# A two-helix minibinder against a WXG100 protein

The starting design is an 81-residue minibinder whose two helices lie along the helices of its target, a WXG100 family type VII secretion target protein from Actinomycetes. They meet over a long, mostly hydrophobic surface.

Target sequence: MADINVTYGEMRQAAGQLTNFENQAGDVLKQAQAMITNLVNGGFVTAQASKAFDESYGNFTKGATQMLSGMTGMCDYLKQAADQMEHMDTSLANAIKGK

Starting design: DSSLEKRIEEALKVLREIQELLEEGDSLLSDYAKIVREIRKLTDSPEAKKDIDSILSKISDAKKSEKDANSSLQDVIKALQ

Computed backbone of the complex, before any changes:
């Protein structure tokens, strides 16, 4: 009963949005890491800059990296699915012409 | 110490930008899940449905990872303030 309103064009658009986000997020995460490393090496020392800070930052980067890794895998799937749908449309058109 | 305070403020600006990016990432994952669920409705193959359900599980894991990352990021921002 449900109709699909999703096209291979929409699937490609979603994959493109994920790719752009991944590139932007990756760049900003790299920038943040450099800034945090500079702060730590530059003598940022407080009770709050102790092991708890290192754990919180580590947990943050781990979670962010895991999110981006999941997005990469899904982006690849969407591109593959869009290609498969496009090929089915092309194959049907070619079969009609060949008959 | 003025130099340190400036570097902390610059780091906070970038970390807040990442906070906004994490929220955008959650929205994109929701949009992606919607597309994948629509594909699932159109397939008749139990094998394809199982593969699609695995993908939906991975999307859910990524959303949880975003939520955990955002929570930890709030702690980092608080520690730098």

Every structure and outcome here comes from computation, not from an assay. Each round makes swaps in the best design so far, the parent, and is judged against it. Residues belong to the binder unless marked as the target's.

## Along the two helices

Round 1. Leu29 in helix 1 rests on target Met71, and Ile55 in helix 2 on target Met74 and Tyr77. Do Leu29Gly and Ile55Ala weaken or strengthen the predicted grip?

Result: They weaken it. Gly29 hardly reaches target Met71, and Ala55 keeps only target Tyr77. Lost hydrophobic packing is the likely cost, and glycine also favors helices poorly.

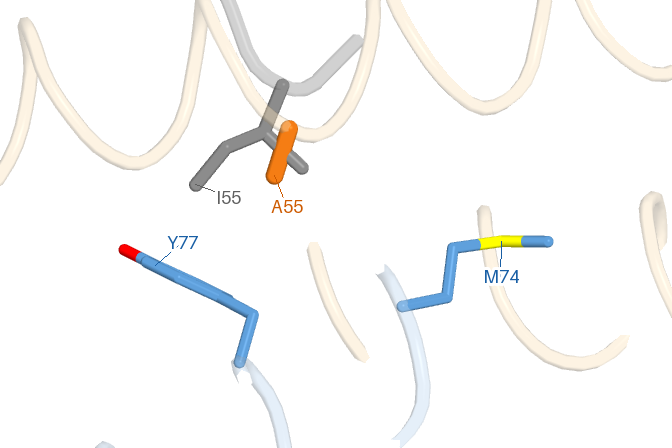
Ile55Ala beside target Met74 and Tyr77, with the old side chain gray, the new one orange and target residues blue. Only one of the repeated predictions is pictured each time, with dashes for its possible hydrogen bonds; the discussion ignores those that don't recur across predictions.

Round 2. In helix 2, Ala69 faces target Gly63 and Ala64, and Ala79 touches target Phe53. Are Ala69Phe and Ala79Val tolerated without loss of predicted affinity?

Result: No, predicted affinity falls. Val79 keeps its partner and Phe69 adds target Leu29, Phe60 and Met67, but Ile18 loses target Phe60. Extra bulk may disturb neighbors that already fit.

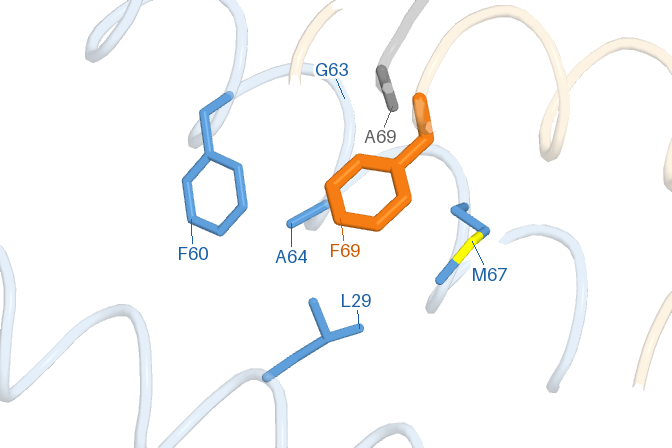
Ala69Phe with target Leu29, Phe60, Gly63, Ala64 and Met67.

Round 3. In helix 1, Leu4 grazes target Leu39, while Leu28 sits on target Leu18 and Phe21. Which way does predicted binding move with Leu4Tyr and Leu28Glu?

Result: Sharply downward. Tyr4 hydrogen-bonds to the backbone of target Gly43 and Phe44, but Glu28 loses its packing. A charge on this greasy patch probably costs more than those bonds return.

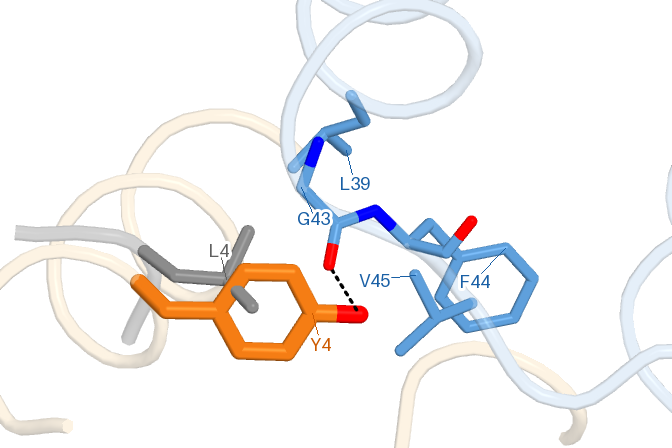
Leu4Tyr with target Leu39, Gly43, Phe44 and Val45.

## Val76 and the margins of helix 1

Round 4. Leu42, late in helix 1, touches target Ile4. Val76 in helix 2 nestles among target Phe53, Ser56 and Tyr57. How does predicted binding shift, if at all, with Leu42Trp and Val76Tyr?

Result: It shifts far downward, and the binder cannot be placed reliably. Either large ring might crowd the interface.

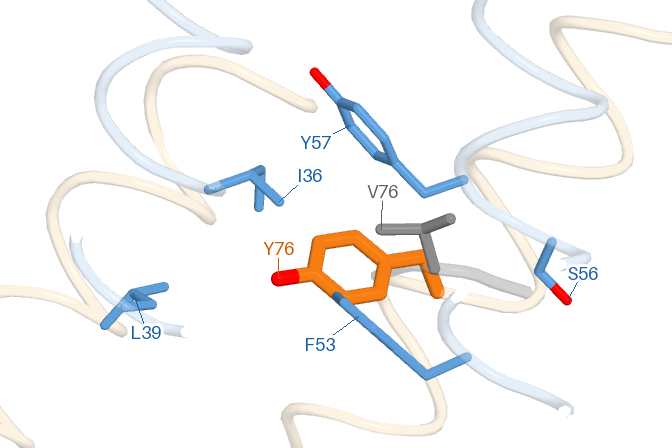
Val76Tyr, overlaid on the parent's pose, with target Ile36, Leu39, Phe53, Ser56 and Tyr57.

Round 5. Glu24 leans on target Phe21, and Leu42 on target Ile4. Do Glu24Val and Leu42Ile loosen or tighten the modelled grip?

Result: Neither, it is essentially unchanged, and the parent stays. Val24 keeps the same partner, while Ile42 only brushes target Ile4. Both positions seem forgiving.

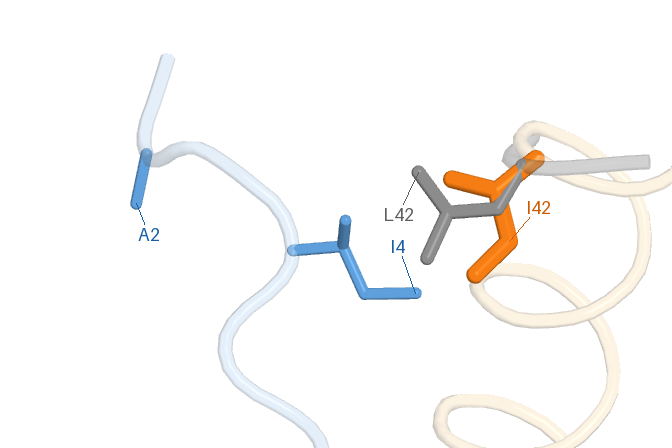
Leu42Ile near target Ala2 and Ile4.

Round 6. Take Glu24 again, on target Phe21, and Val76, among target Phe53, Ser56 and Tyr57. Does predicted affinity survive Glu24Met and Val76Tyr?

Result: No, it drops steeply, with no dependable binding arrangement. Tyr76 has now appeared in two such variants, while position 24 accepts valine, so an overfilled pocket at 76 is the likelier explanation.

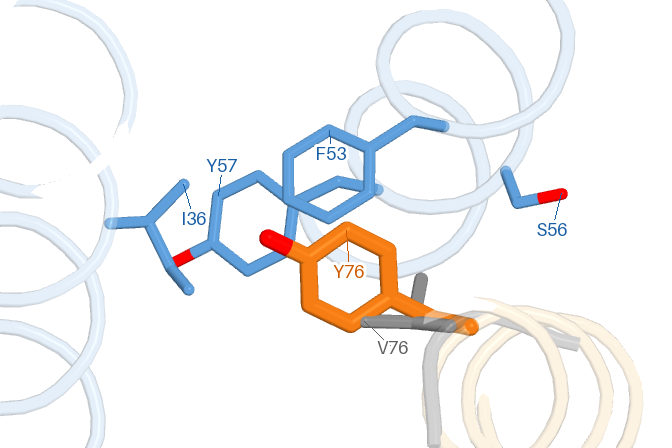
Val76Tyr with target Ile36, Phe53, Ser56 and Tyr57.

## The hydrophobic face

Round 7. In helix 1, Ile8 lies against target Leu39 and Phe44, and Ile35 lightly touches target Val6, Glu10, Met11, Ala14 and Leu78. In which direction do Ile8Phe and Ile35Lys take predicted binding?

Result: Far downward, leaving the binder's position uncertain. The ring may be too large, or the lysine's charge may be unwelcome in mostly nonpolar surroundings. This pair cannot tell us which.

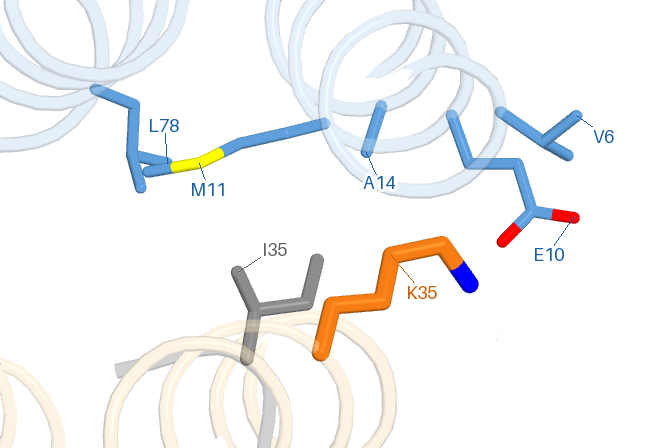
Ile35Lys with target Val6, Glu10, Met11, Ala14 and Leu78.

Round 8. Leu28 covers target Leu18 and Phe21, and Leu80, at the tip of helix 2, covers target Phe44 and Phe53. Does predicted binding shift with Leu28Ile and Leu80Met?

Result: Not appreciably, so neither swap is kept. Ile28 gives up target Leu18, while Met80 adds target Ile36. Both remain hydrophobic and similar in size, which probably explains the tolerance.

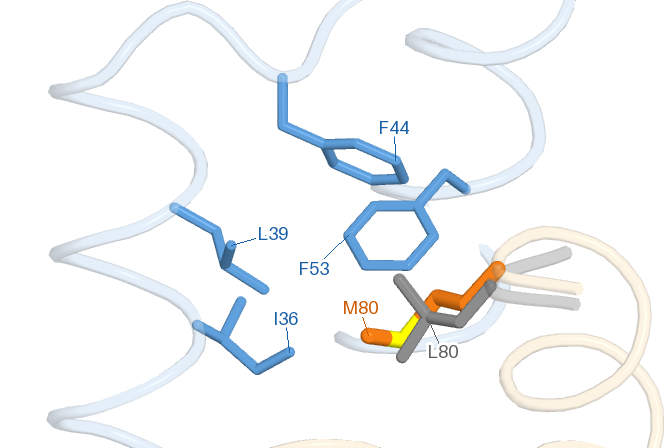
Leu80Met with target Ile36, Leu39, Phe44 and Phe53.

Round 9. Leu21 spans target Phe21, Gln24 and Val28, and Leu73 meets target Phe60. Is the predicted grip weaker or stronger with Leu21Val and Leu73Tyr?

Result: Much weaker, and no trustworthy complex emerges. Valine shortens one central contact while tyrosine enlarges another and adds a hydroxyl. Either could spoil the fit.

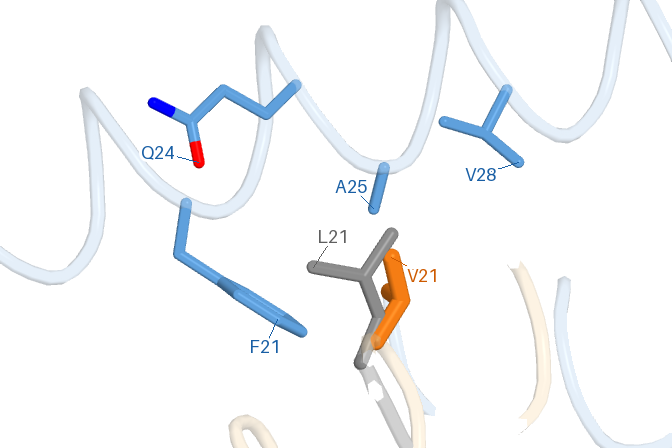
Leu21Val with target Phe21, Gln24, Ala25 and Val28.

Round 10. Val14 fits against target Gln31, Ala32 and Met35, and Glu38 touches target Val6. Are Val14Ser and Glu38Ile tolerated without loss of modelled affinity?

Result: No, the modelled loss is large. Ser14 only skims target Ala32 and Met35, and Ile38 finds no lasting partner. Small, polar serine probably leaves that patch poorly covered.

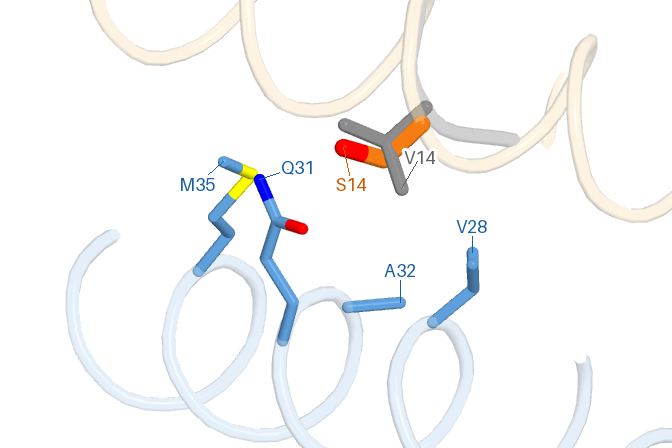
Val14Ser with target Val28, Gln31, Ala32 and Met35.

Round 11. Leu42 touches target Ile4, and Leu80 target Phe44 and Phe53. Which way does predicted binding go with Leu42Tyr and Leu80Phe?

Result: Downward. Tyr42 moves to target Ala2, and Phe80 adds target Ile36 and Leu39. These contacts do not explain the decline, a reminder that touching more need not mean fitting better.

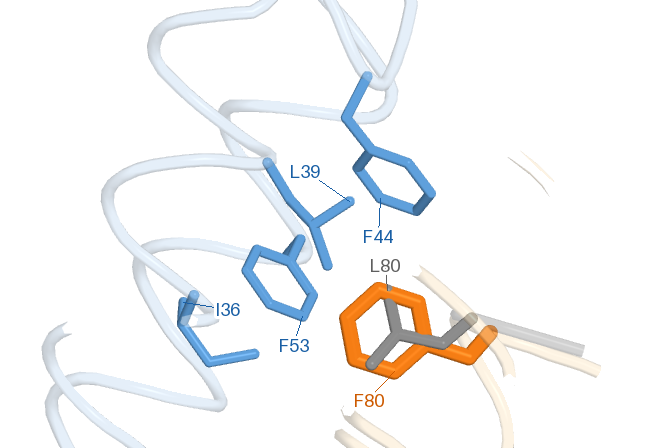
Leu80Phe with target Ile36, Leu39, Phe44 and Phe53.

Round 12. Leu4 makes glancing contact with target Leu39, and Leu22 lies on target Met67. How does predicted binding respond to Leu4Ala and Leu22Ala?

Result: It falls a long way, and the binder's placement becomes unreliable. Leu22 has the firmer contact, so trimming it is plausibly the greater loss.

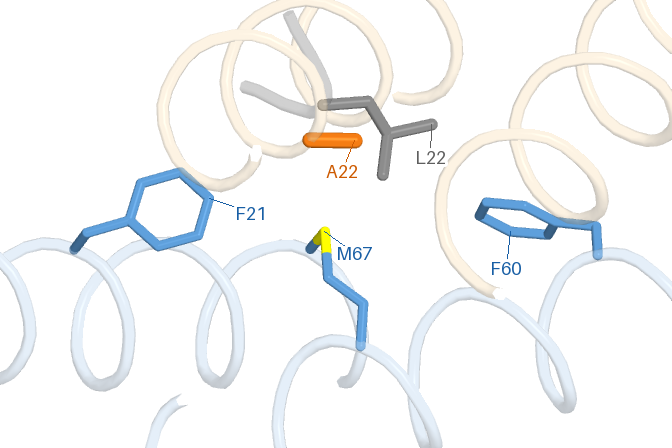
Leu22Ala, overlaid on the parent's pose, with target Phe21, Phe60 and Met67.

## Helix 1 and its neighbors

Round 13. Arg7 brushes target Asn38 and Leu39, while Tyr32 sits against target Leu18, Met74 and Leu78. Do Arg7Gln and Tyr32Val weaken or strengthen the predicted grip?

Result: They strengthen it, and this variant becomes the parent. Both new residues keep the old partners. Nearby, Leu28 gains target Gln17 and Leu29 gains target Met74, while Glu24 leaves target Phe21. Compact valine may let the helix settle better, though removing arginine's charge could also contribute.

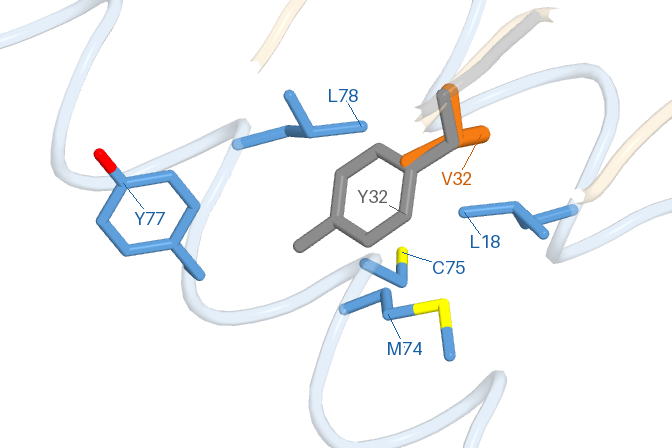
Tyr32Val with target Leu18, Met74, Cys75, Tyr77 and Leu78.

Round 14. In this parent, Leu42 grazes target Met85 and Ile55 rests on target Tyr77. Are Leu42Tyr and Ile55Thr tolerated without loss of predicted affinity?

Result: Yes, with predicted affinity about unchanged, and the parent stays. Tyr42 meets target Ile4 and hydrogen-bonds to the backbone of target Asp3, while Thr55 keeps its partner. Tolerance of Tyr42 here casts suspicion on Phe80 in round 11, although the parents differ.

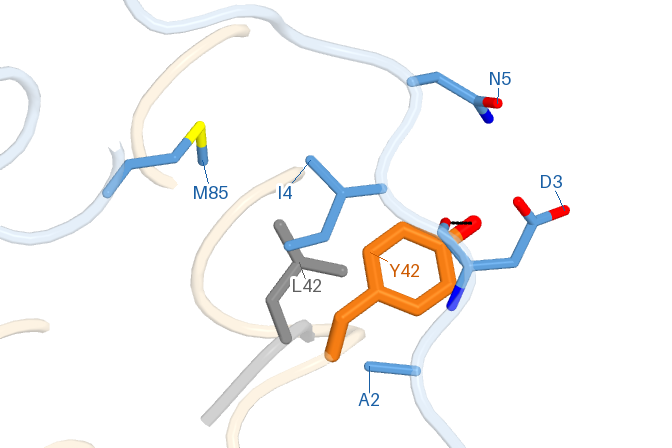
Leu42Tyr with target Ala2, Asp3, Ile4, Asn5 and Met85.

Round 15. Val14 contacts target Gln31, Ala32 and Met35, and Lys58 in helix 2 just reaches target Met74. In which direction do Val14Phe and Lys58Ile move predicted binding?

Result: Downward. Phe14 adds target Val28, and Ile58 settles on target Gly70 and Met74. However, Glu17 loses target Val28 and Ile18 loses target Leu29, suggesting that the ring displaces its neighbors.

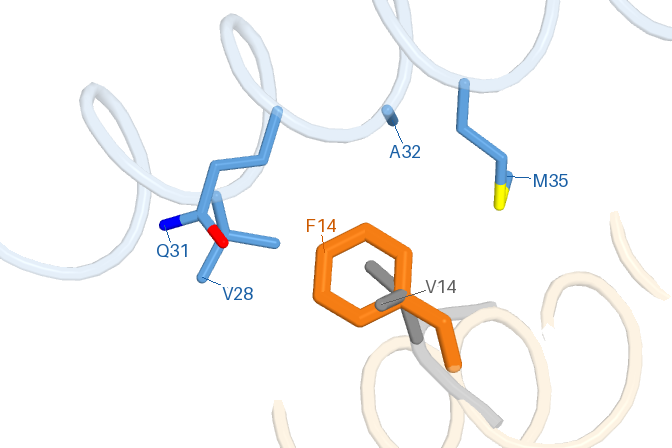
Val14Phe with target Val28, Gln31, Ala32 and Met35.

Round 16. Glu17 lies on target Val28, and Ile18 on target Val28, Leu29 and Phe60. How does predicted binding shift, if at all, with Glu17Lys and Ile18Phe?

Result: It shifts upward, and both swaps pass into the new parent. Lys17 keeps its contact. Phe18 keeps its partners and adds target Ala25 and Ala64, and Leu21 also gains target Ala25. The small alanines probably leave room for a ring, though the lysine's share is unknown.

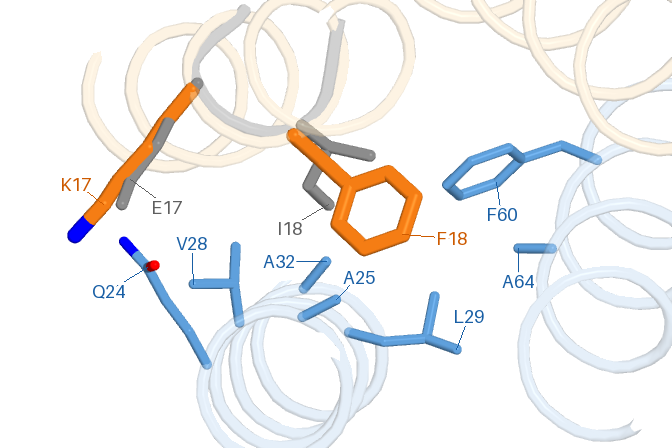
Ile18Phe and Glu17Lys with target Gln24, Ala25, Val28, Leu29, Ala32, Phe60 and Ala64.

## Around target Met67 and Met74

Round 17. Gln19 has no consistent target contact, and Ile59 in helix 2 rests on target Met74. Do Gln19Arg and Ile59Val loosen or tighten the predicted grip?

Result: Neither, and the parent is retained. Arg19 also stays clear of the target, and Val59 still meets target Met74, so a slightly smaller hydrophobic residue seems sufficient.

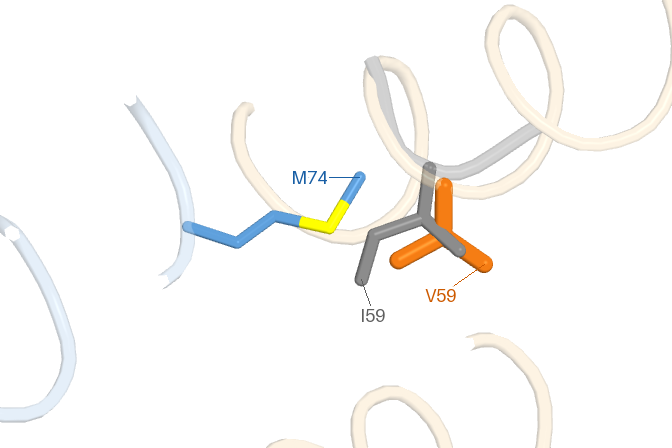
Ile59Val beside target Met74.

Round 18. In helix 2, Ala62 lightly touches target Met67 and Met74, and Asp75 skims target Ser56. Does predicted affinity hold with Ala62Gly and Asp75Asn?

Result: No, it declines. Gly62 no longer reaches target Met74, Asn75 behaves much like aspartate, and Ser65 loses target Gln66. These changes are small, so glycine loosening the helix may be the cause.

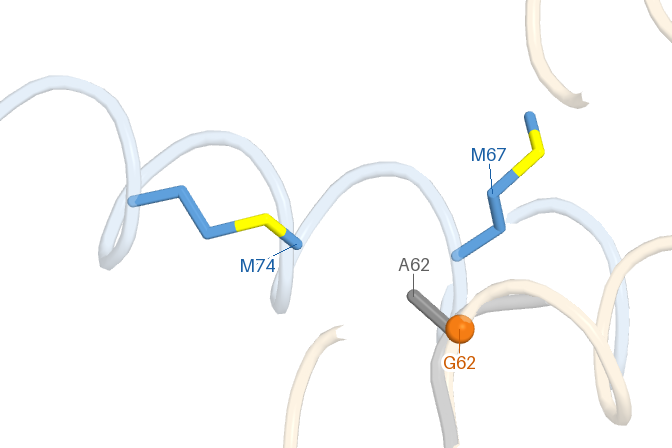
Ala62Gly beside target Met67 and Met74.

Round 19. Leu22 lies on target Met67, and Leu29 on target Met71 and Met74. Which way do Leu22Arg and Leu29Tyr send predicted binding?

Result: Steeply downward. Tyr29 retains both methionines, but Arg22 holds no stable contact. Phe18 also loses target Ala25, and Leu21 loses target Val28. As with alanine in round 12, losing the leucine at 22 is the likely problem.

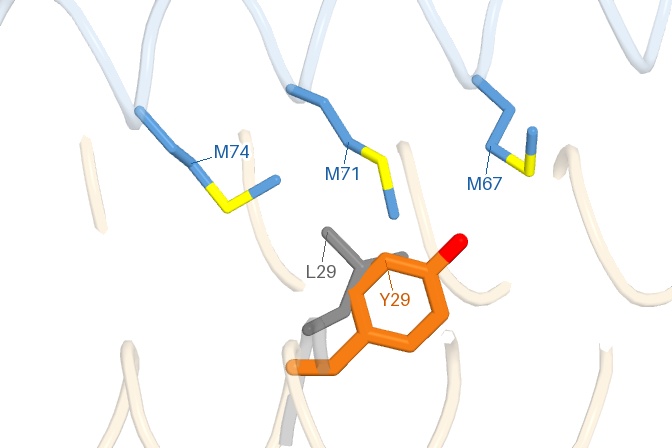
Leu29Tyr with target Met67, Met71 and Met74.

## What this target wants

The best design is the parent from round 16, carrying Arg7Gln, Glu17Lys, Ile18Phe and Tyr32Val. It is predicted to bind far better than the start, with a confidently modelled interface.

Final design: DSSLEKQIEEALKVLRKFQELLEEGDSLLSDVAKIVREIRKLTDSPEAKKDIDSILSKISDAKKSEKDANSSLQDVIKALQ

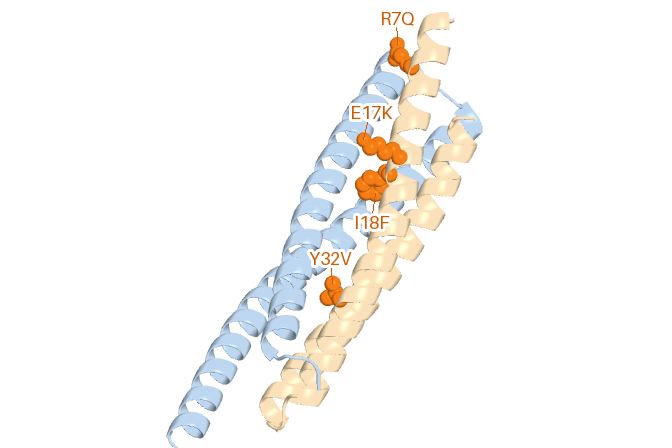
The final complex, with the target pale blue, the binder pale orange and side chains that differ from the start as orange spheres.

The predictions favor a continuous hydrophobic face with side chains sized to their sites. Because swaps come in pairs, single-position preferences remain inferences.

On helix 1, they favor Ile8 by target Leu39 and Phe44, compact Val14 by target Met35, and aromatic Phe18 reaching target Ala25, Phe60 and Ala64. Leu21 and Leu28 cover target Phe21, Leu22 and Leu29 cover the target's methionines, and Val32 meets target Leu18, Met74 and Leu78. On helix 2, they favor small Ala69, Leu73 on target Phe60, compact Val76 by target Phe53 and Tyr57, and leucine or methionine at 80. Positions 19, 24, 42, 55 and 59 allow some variation.

The predictions disfavor charges at 22, 28 and perhaps 35, glycine within the helices, and rings at 14, 69, 76 and probably 80. Added bulk appears to help only where the target has room and neighboring side chains keep their packing.